Reading a minibinder's interface with a VCBS repeat protein

The target surface covered here is a stretch of strands and loops on a VCBS repeat-containing protein from Streptomyces, mixing hydrophobic side chains, charged groups and exposed backbone. A 66-residue minibinder lays two helices across it.

Target sequence: MRELAAGDVTGDGKADIVTVDKTDAQLRLYTGSGGDVDYTKVIGTGWGSMTNLAVGDVTGDRKADVVANRADSGELNLYVSTGGDVNFSKQIGSSFQVMNRLTLADINADGKADVVATGRATGDLNLYTSSGDDITGAGVIGHGWATVKHLV

Starting binder sequence: AFSKEKAIIKKALSAHEMREKIIKNAKKRAKEIKENGDDEKEFIKYQKEIISEIIKAKDEILDEIA

Backbone model:
């Protein structure tokens, strides 16, 4: 596994696992059974350059969606859950190659997961609020989040 | 290899459950602060502290799969 995120993609109230594998570049869904997983399904192909994989209910329909960016172009894309698969919806951001630690959580309590991400160089914690099919920058909400794990 | 992947998946599920509890508690606290007319700056500070715990949990999982 190269990328891993958890969330209720199927909408059954049990957390699922979404992965990108470094060997075959496939987006996989592992459906949860309450503390474990029972099934693997390929829900996307050509994910070899995708990073900042996150899962959360961006649309507010109680099925967790998938967000990730292309490492080269920095395009952040939304993939909406159908309850057992995902469909590409649209690009929702740009320049996300400068971000890490991207996660989805409902920060403003409106029932839609928002994007939170750390700028690699700045160490700033950035918030982007969801409108259900896109995100809007809501500013820097924290400082001092620079990663130190991969010193050169 | 196979047992390591299963262990990582189970750890990720457990971390996700804890994260959901943290977010739920943060939402409840944020609503209480707002309803009581408390300082908006304190509300934002409290949300940032909870978000920091969520990000730390994500870092730990990403380290496991690196």
């Amino acid at each position: 596994m190269r990328e891993l995120a958890a969330g209720d993609v199927t909408g059954d109230g049990k957390a699922d696992i979404v992965t990108v594998d470094k060997t075959d570049a496939q987006l996989r869904l592992y459906t949860g059974s309450g503390g474990d997983v029972d099934y693997t399904k390929v829900i996307g192909t050509g994910w070899g350059s995708m990073t900042n994989l996150a899962v959360g209910d961006v649309t507010g329909d109680r099925k967790a969606d998938v967000v990730a960016n292309r490492a080269d172009s920095g395009e952040l894309n939304l993939y909406v859950s159908t309850g057992g698969d995902v469909n590409f919806s649209k690009q929702i951001g740009s320049s996300f190659q400068v971000m890490n630690r991207l996660t989805l959580a409902d920060i403003n309590a409106d029932g839609k997961a928002d994007v939170v991400a750390t700028g690699r160089a700045t160490g700033d914690l950035n918030l982007y609020t969801s409108s259900g099919d896109d995100i809007t920058g809501a500013g820097v909400i924290g400082h001092g989040w620079a990663t130190v794990k991969h010193l050169v | 290899a196979f047992s390591k992947e299963k262990a990582i998946i189970k750890k990720a599920l457990s971390a996700h459950e804890m994260r959901e509890k943290i977010i739920k508690n943060a939402k409840k606290r944020a609503k209480e602060i707002k309803e009581n007319g408390d300082d908006e700056k304190e509300f934002i500070k409290y949300q940032k502290e909870i978000i920091s715990e969520i990000i730390k949990a994500k870092d730990e999982i990403l380290d496991e799969i690196a």

All structures and outcomes here are computed rather than measured, so every verdict on binding is a prediction from a modelled interface. Each mutant is built on the running best, initially the starting design, and compared with it.

Problem: After R19→T, how well does this binder bind?

Solution: Probably about as well as before. On the binder's first helix, R19 hydrogen bonds to target T103 and the backbone of L104. The shorter threonine makes no lasting contact, and a salt bridge from binder D63 to target K149 also goes, apparently at little cost. The starting design stays.

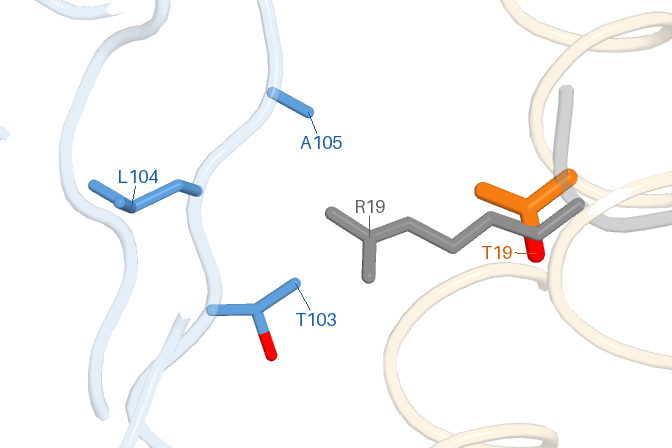
R19→T beside target T103, L104 and A105, with the old side chain gray, the new one orange and target residues blue. The close-ups each come from a single predicted structure, whose polar contacts are dashed; the text follows the consensus of the predictions, so the two can differ.

Problem: For binding to the target, is the S52→T mutant an upgrade or a downgrade?

Solution: Neither; it is a predicted sideways move. Serine and threonine both rest against target W145 from the second helix, so the extra methyl seems to add little. The mutation is not kept.

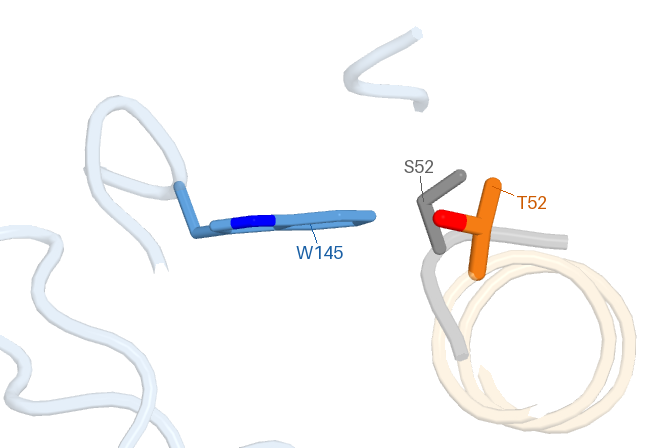
S52→T next to target W145.

Problem: Is the E5→A mutant a poorer binder than the running best?

Solution: No, it is modelled as equivalent. Early in the first helix, E5 lies against target M1, which alanine only grazes. That contact looks dispensable, and the running best is unchanged.

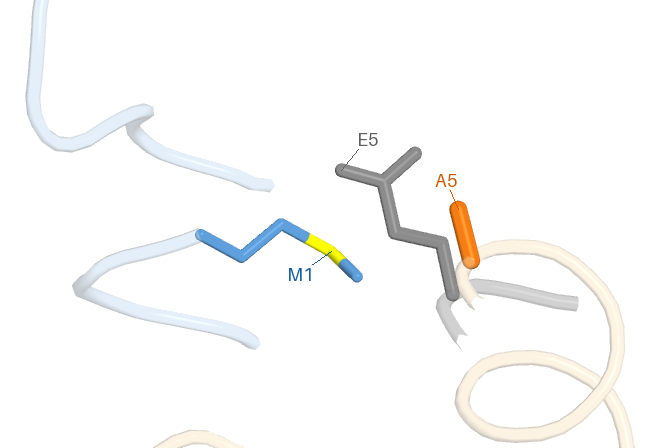
E5→A next to target M1.

Problem: After S52→K, does the binder attach better than before?

Solution: No, it is expected to attach about as before. Lysine gives up serine's contact with target W145 and finds no steady partner. Together with the threonine result, this suggests that position 52 contributes little. Serine stays.

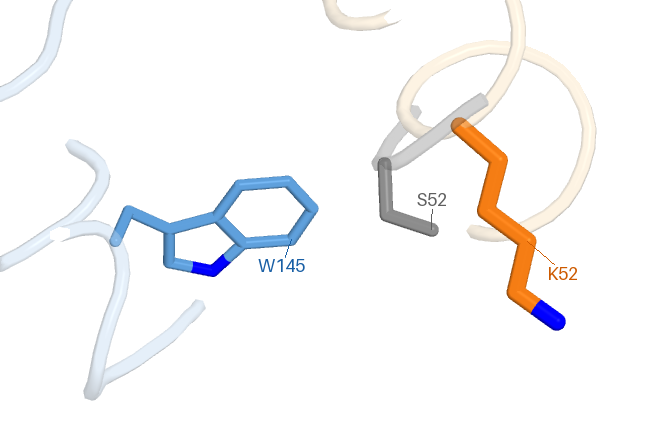
S52→K with target W145.

Problem: Does I9→W bring about stronger binding?

Solution: No; predicted binding matches the running best. In the first helix, I9 nestles among target M1, I17, Y30 and V37. Tryptophan keeps I17 and V37 but exchanges M1 and Y30 for L4 and T19, seemingly an even trade across a largely hydrophobic patch. Isoleucine stays.

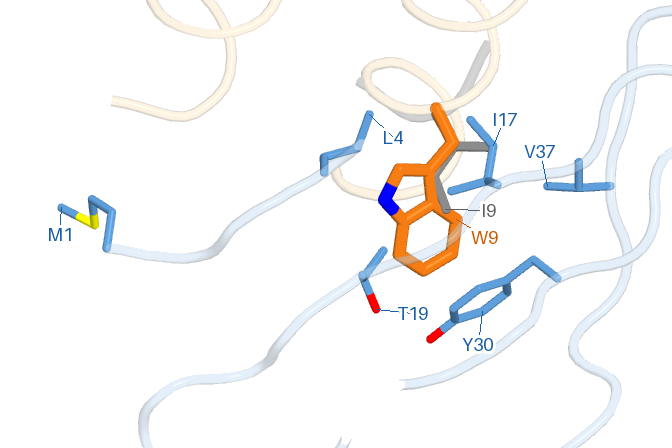
I9→W among target M1, L4, I17, T19, Y30 and V37.

Problem: How well does the binder bind after I23→V?

Solution: Probably much as before. I23, in the first helix, touches target A105, and valine, one carbon smaller, no longer does so reliably. The contact appears minor, and the mutation is set aside.

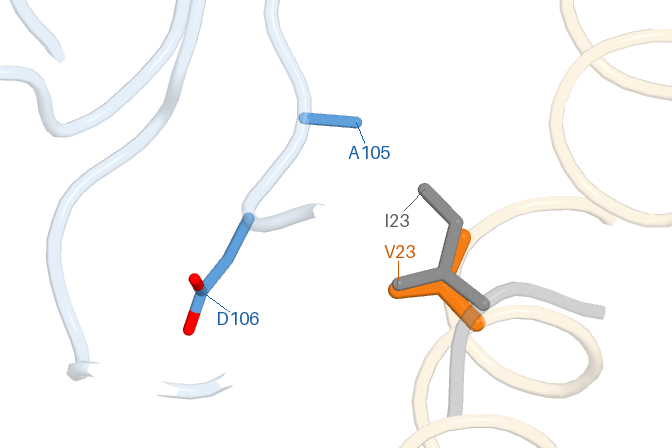
I23→V near target A105 and D106.

Problem: Is R19→G an upgrade or a downgrade?

Solution: The prediction is neither. Removing the side chain erases the hydrogen bonds to target T103 and L104, again suggesting that the binder can spare them. Glycine, which generally destabilizes helices, is not adopted.

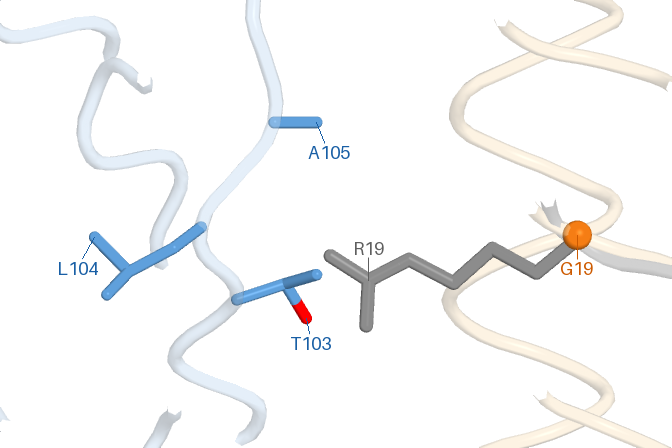
R19→G beside target T103, L104 and A105.

Problem: Is the H16→N/I54→T mutant a poorer binder than the running best?

Solution: No, the two are computed to be comparable. In the first helix, asparagine keeps histidine's contact with target A6 but loses the hydrogen bond to its backbone and the contact with A15. In the second, threonine settles against target T103, which isoleucine only brushed. The effects may cancel or may both be small; neither mutation is kept.

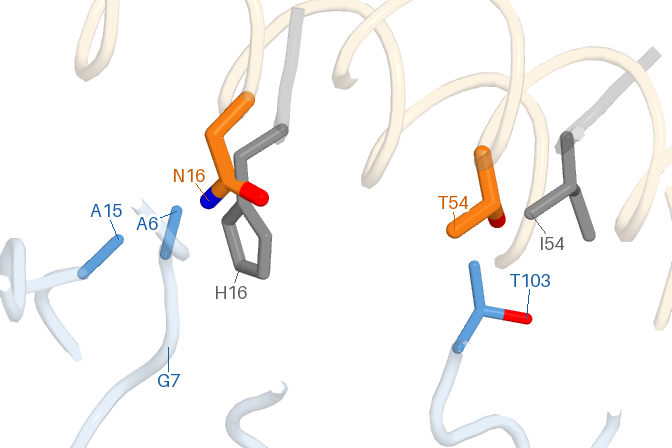
H16→N/I54→T with target A6, G7, A15 and T103.

Problem: Does the binder attach better after K10→A/I23→L?

Solution: No, predicted attachment is about the same. Both mutations are in the first helix. Alanine loses lysine's salt bridge and packing with target D36, while leucine preserves the contact with A105. Binder K6 also pairs with D36, which may make K10 expendable. The starting design remains the running best.

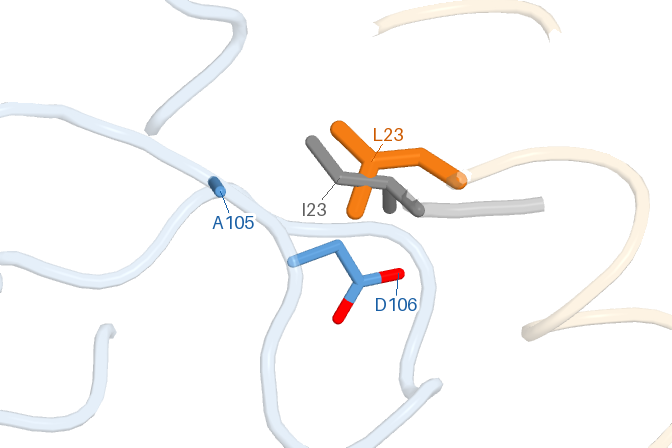
I23→L, one mutation of the pair, near target A105 and D106.

Problem: Does I55→M bring about stronger binding?

Solution: Yes, stronger binding is predicted. In the second helix, I55 lies against target R101 and W145. Methionine keeps both and also reaches L125, so a longer, flexible hydrophobic chain plausibly fits this pocket better. Nearby, binder I54 gains target A105 and V116, and binder I51 shifts from L125 to I141. Although binder H16 and K48 lose hydrogen bonds to the target backbone, this mutant becomes the running best.

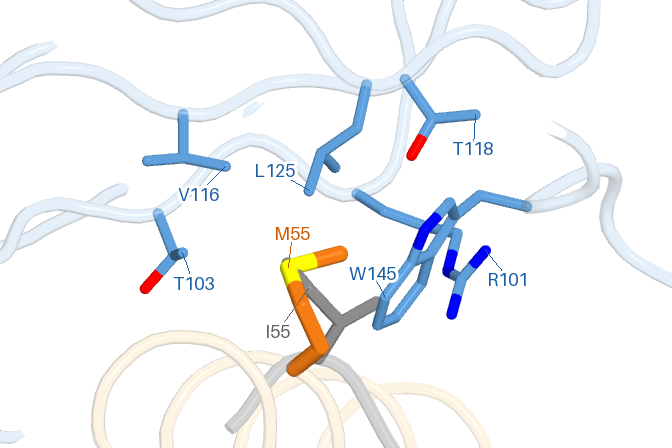
I55→M among target R101, T103, V116, T118, L125 and W145.

Problem: After K31→Y/Q47→M, how well does this binder bind?

Solution: Probably far less well than before. Tyrosine, on the first helix, leans on target A109, which lysine hardly reached. On the second, methionine touches target I107 but cannot replace glutamine's hydrogen bond to that residue's backbone. The missing bond is a plausible cause, though the paired change prevents assigning blame. Both mutations are dropped.

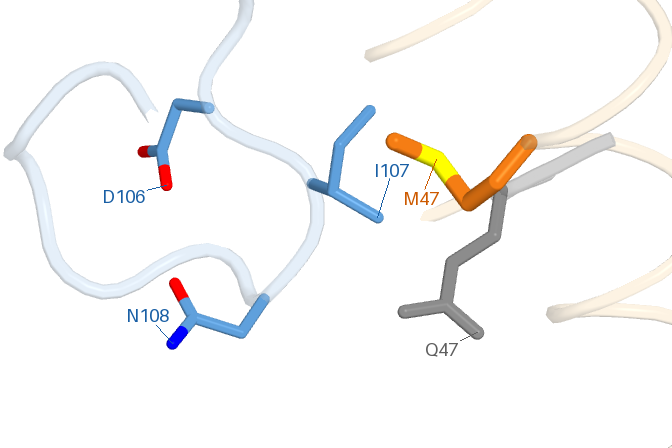
Q47→M, one mutation of the pair, beside target D106, I107 and N108.

Problem: Is Q47→F an upgrade or a downgrade?

Solution: A predicted downgrade. Phenylalanine also trades the hydrogen bond to target I107 for nonpolar contact, and binder I51 again loses target I141. With position 47 changed alone, the inference is firmer: this loop's backbone seems to favor a polar partner. Glutamine stays.

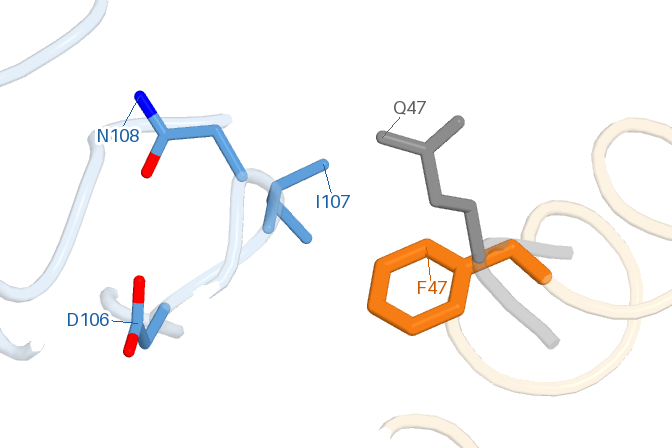
Q47→F beside target D106, I107 and N108.

Problem: Is the I44→R mutant a poorer binder than the running best?

Solution: No, it is predicted to be a better one. Neither side chain at this second-helix position steadily touches the target, so direct contacts do not explain the gain. Elsewhere, binder R19 regains its hydrogen bond to target T103 and binder D63 its salt bridge to target K149, perhaps through a small shift in the fit. R44 joins M55 in the running best.

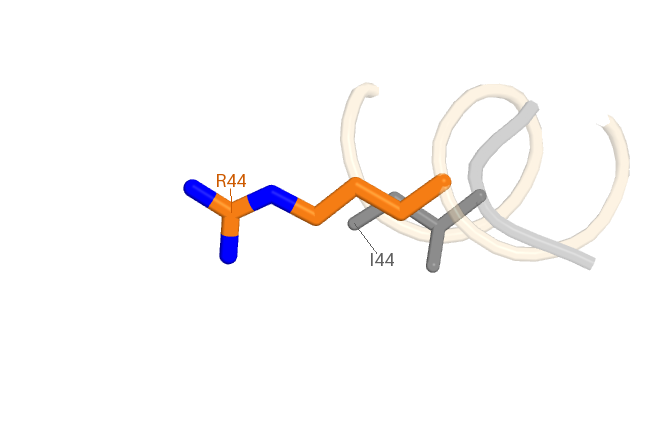
I44→R, with no target residue near enough to draw.

Problem: After R19→H/K27→V, does the binder attach better than before?

Solution: Yes, it is expected to attach better. In the first helix, histidine gives up arginine's hydrogen bonds to target T103 and L104, and valine touches target D106 without lysine's salt bridge. Binder I65 gains target M1, but binder Y46 and I50 lose their hold on the loop around I107. These mostly lost contacts do not account for the improvement, and neither mutation can be credited alone. Both are carried forward.

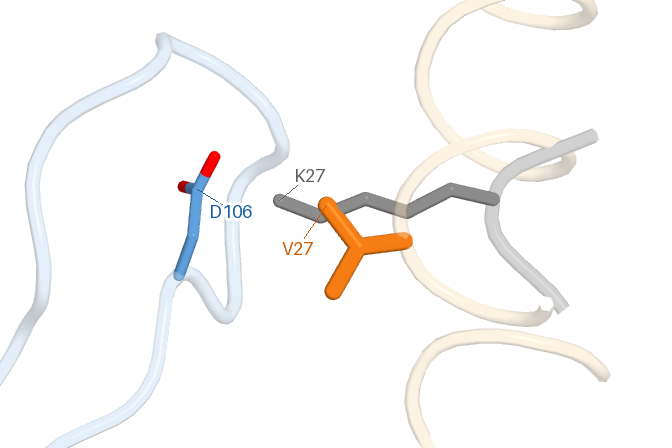
K27→V, one mutation of the pair, next to target D106.

Problem: Does I9→F bring about stronger binding?

Solution: No, predicted binding weakens greatly. Isoleucine now touches target M1, I17 and Y30; phenylalanine loses M1 and adds L4, T19 and V37, while binder A12 loses target L4. Bulk alone is an unlikely explanation, since the larger tryptophan was tolerated in the starting design. Ring shape or the intervening mutations may matter, but the contacts leave this open. Isoleucine stays.

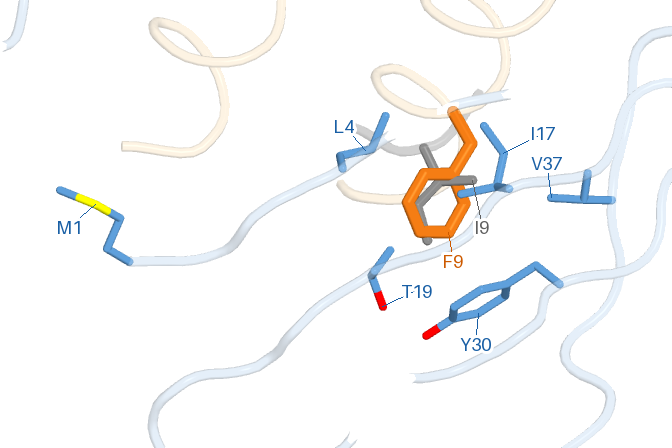
I9→F among target M1, L4, I17, T19, Y30 and V37.

Problem: After K48→S, how well does this binder bind?

Solution: Probably about as well as before. K48, in the second helix, no longer bonds to target I141 in the running best, and serine makes no steady contact either, so there seems little to lose. The mutation is not kept.

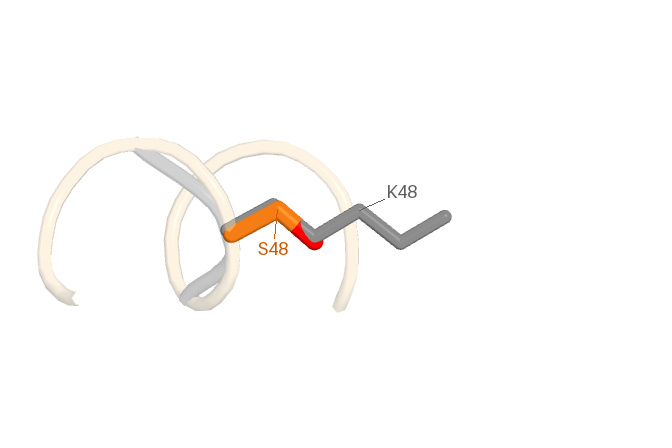
K48→S, with no target residue close enough to show.

The best design overall carries R19→H/K27→V/I44→R/I55→M. It is predicted to bind far better than the start, with a confidently modelled interface.

Final binder sequence: AFSKEKAIIKKALSAHEMHEKIIKNAVKRAKEIKENGDDEKEFRKYQKEIISEIMKAKDEILDEIA

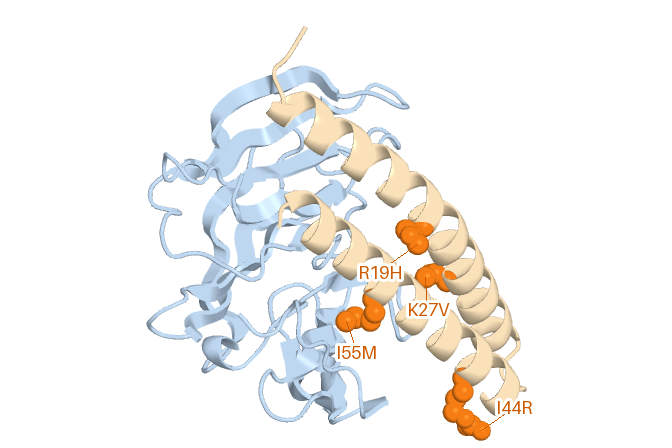
The whole final complex, with the target pale blue, the binder pale orange and the side chains that differ from the start as orange spheres.

The predictions favor hydrophobic side chains over two target patches. Binder I9 and L13 cover the one around target I17, while binder I51, I54 and M55 cover the one formed by target I107, V116, L125 and W145. Methionine is preferred to isoleucine at 55. Isoleucine is the safer choice at 9, where aromatic rings bring either no gain or a large predicted loss.

They also favor glutamine at binder position 47, hydrogen bonded to the target's I107 backbone; hydrophobic replacements there are best avoided. Binder K58 likewise bonds to the target backbone at L53 and L102, and binder K6, D59 and D63 pair with target D36, R101 and K149, though these binder positions are never varied. Binder positions 5, 10, 19, 23, 48 and 52 look tolerant. Arginine at 44 and the H19/V27 pair are favored without a clear contact explanation, so touching more of this target does not by itself mean better predicted binding.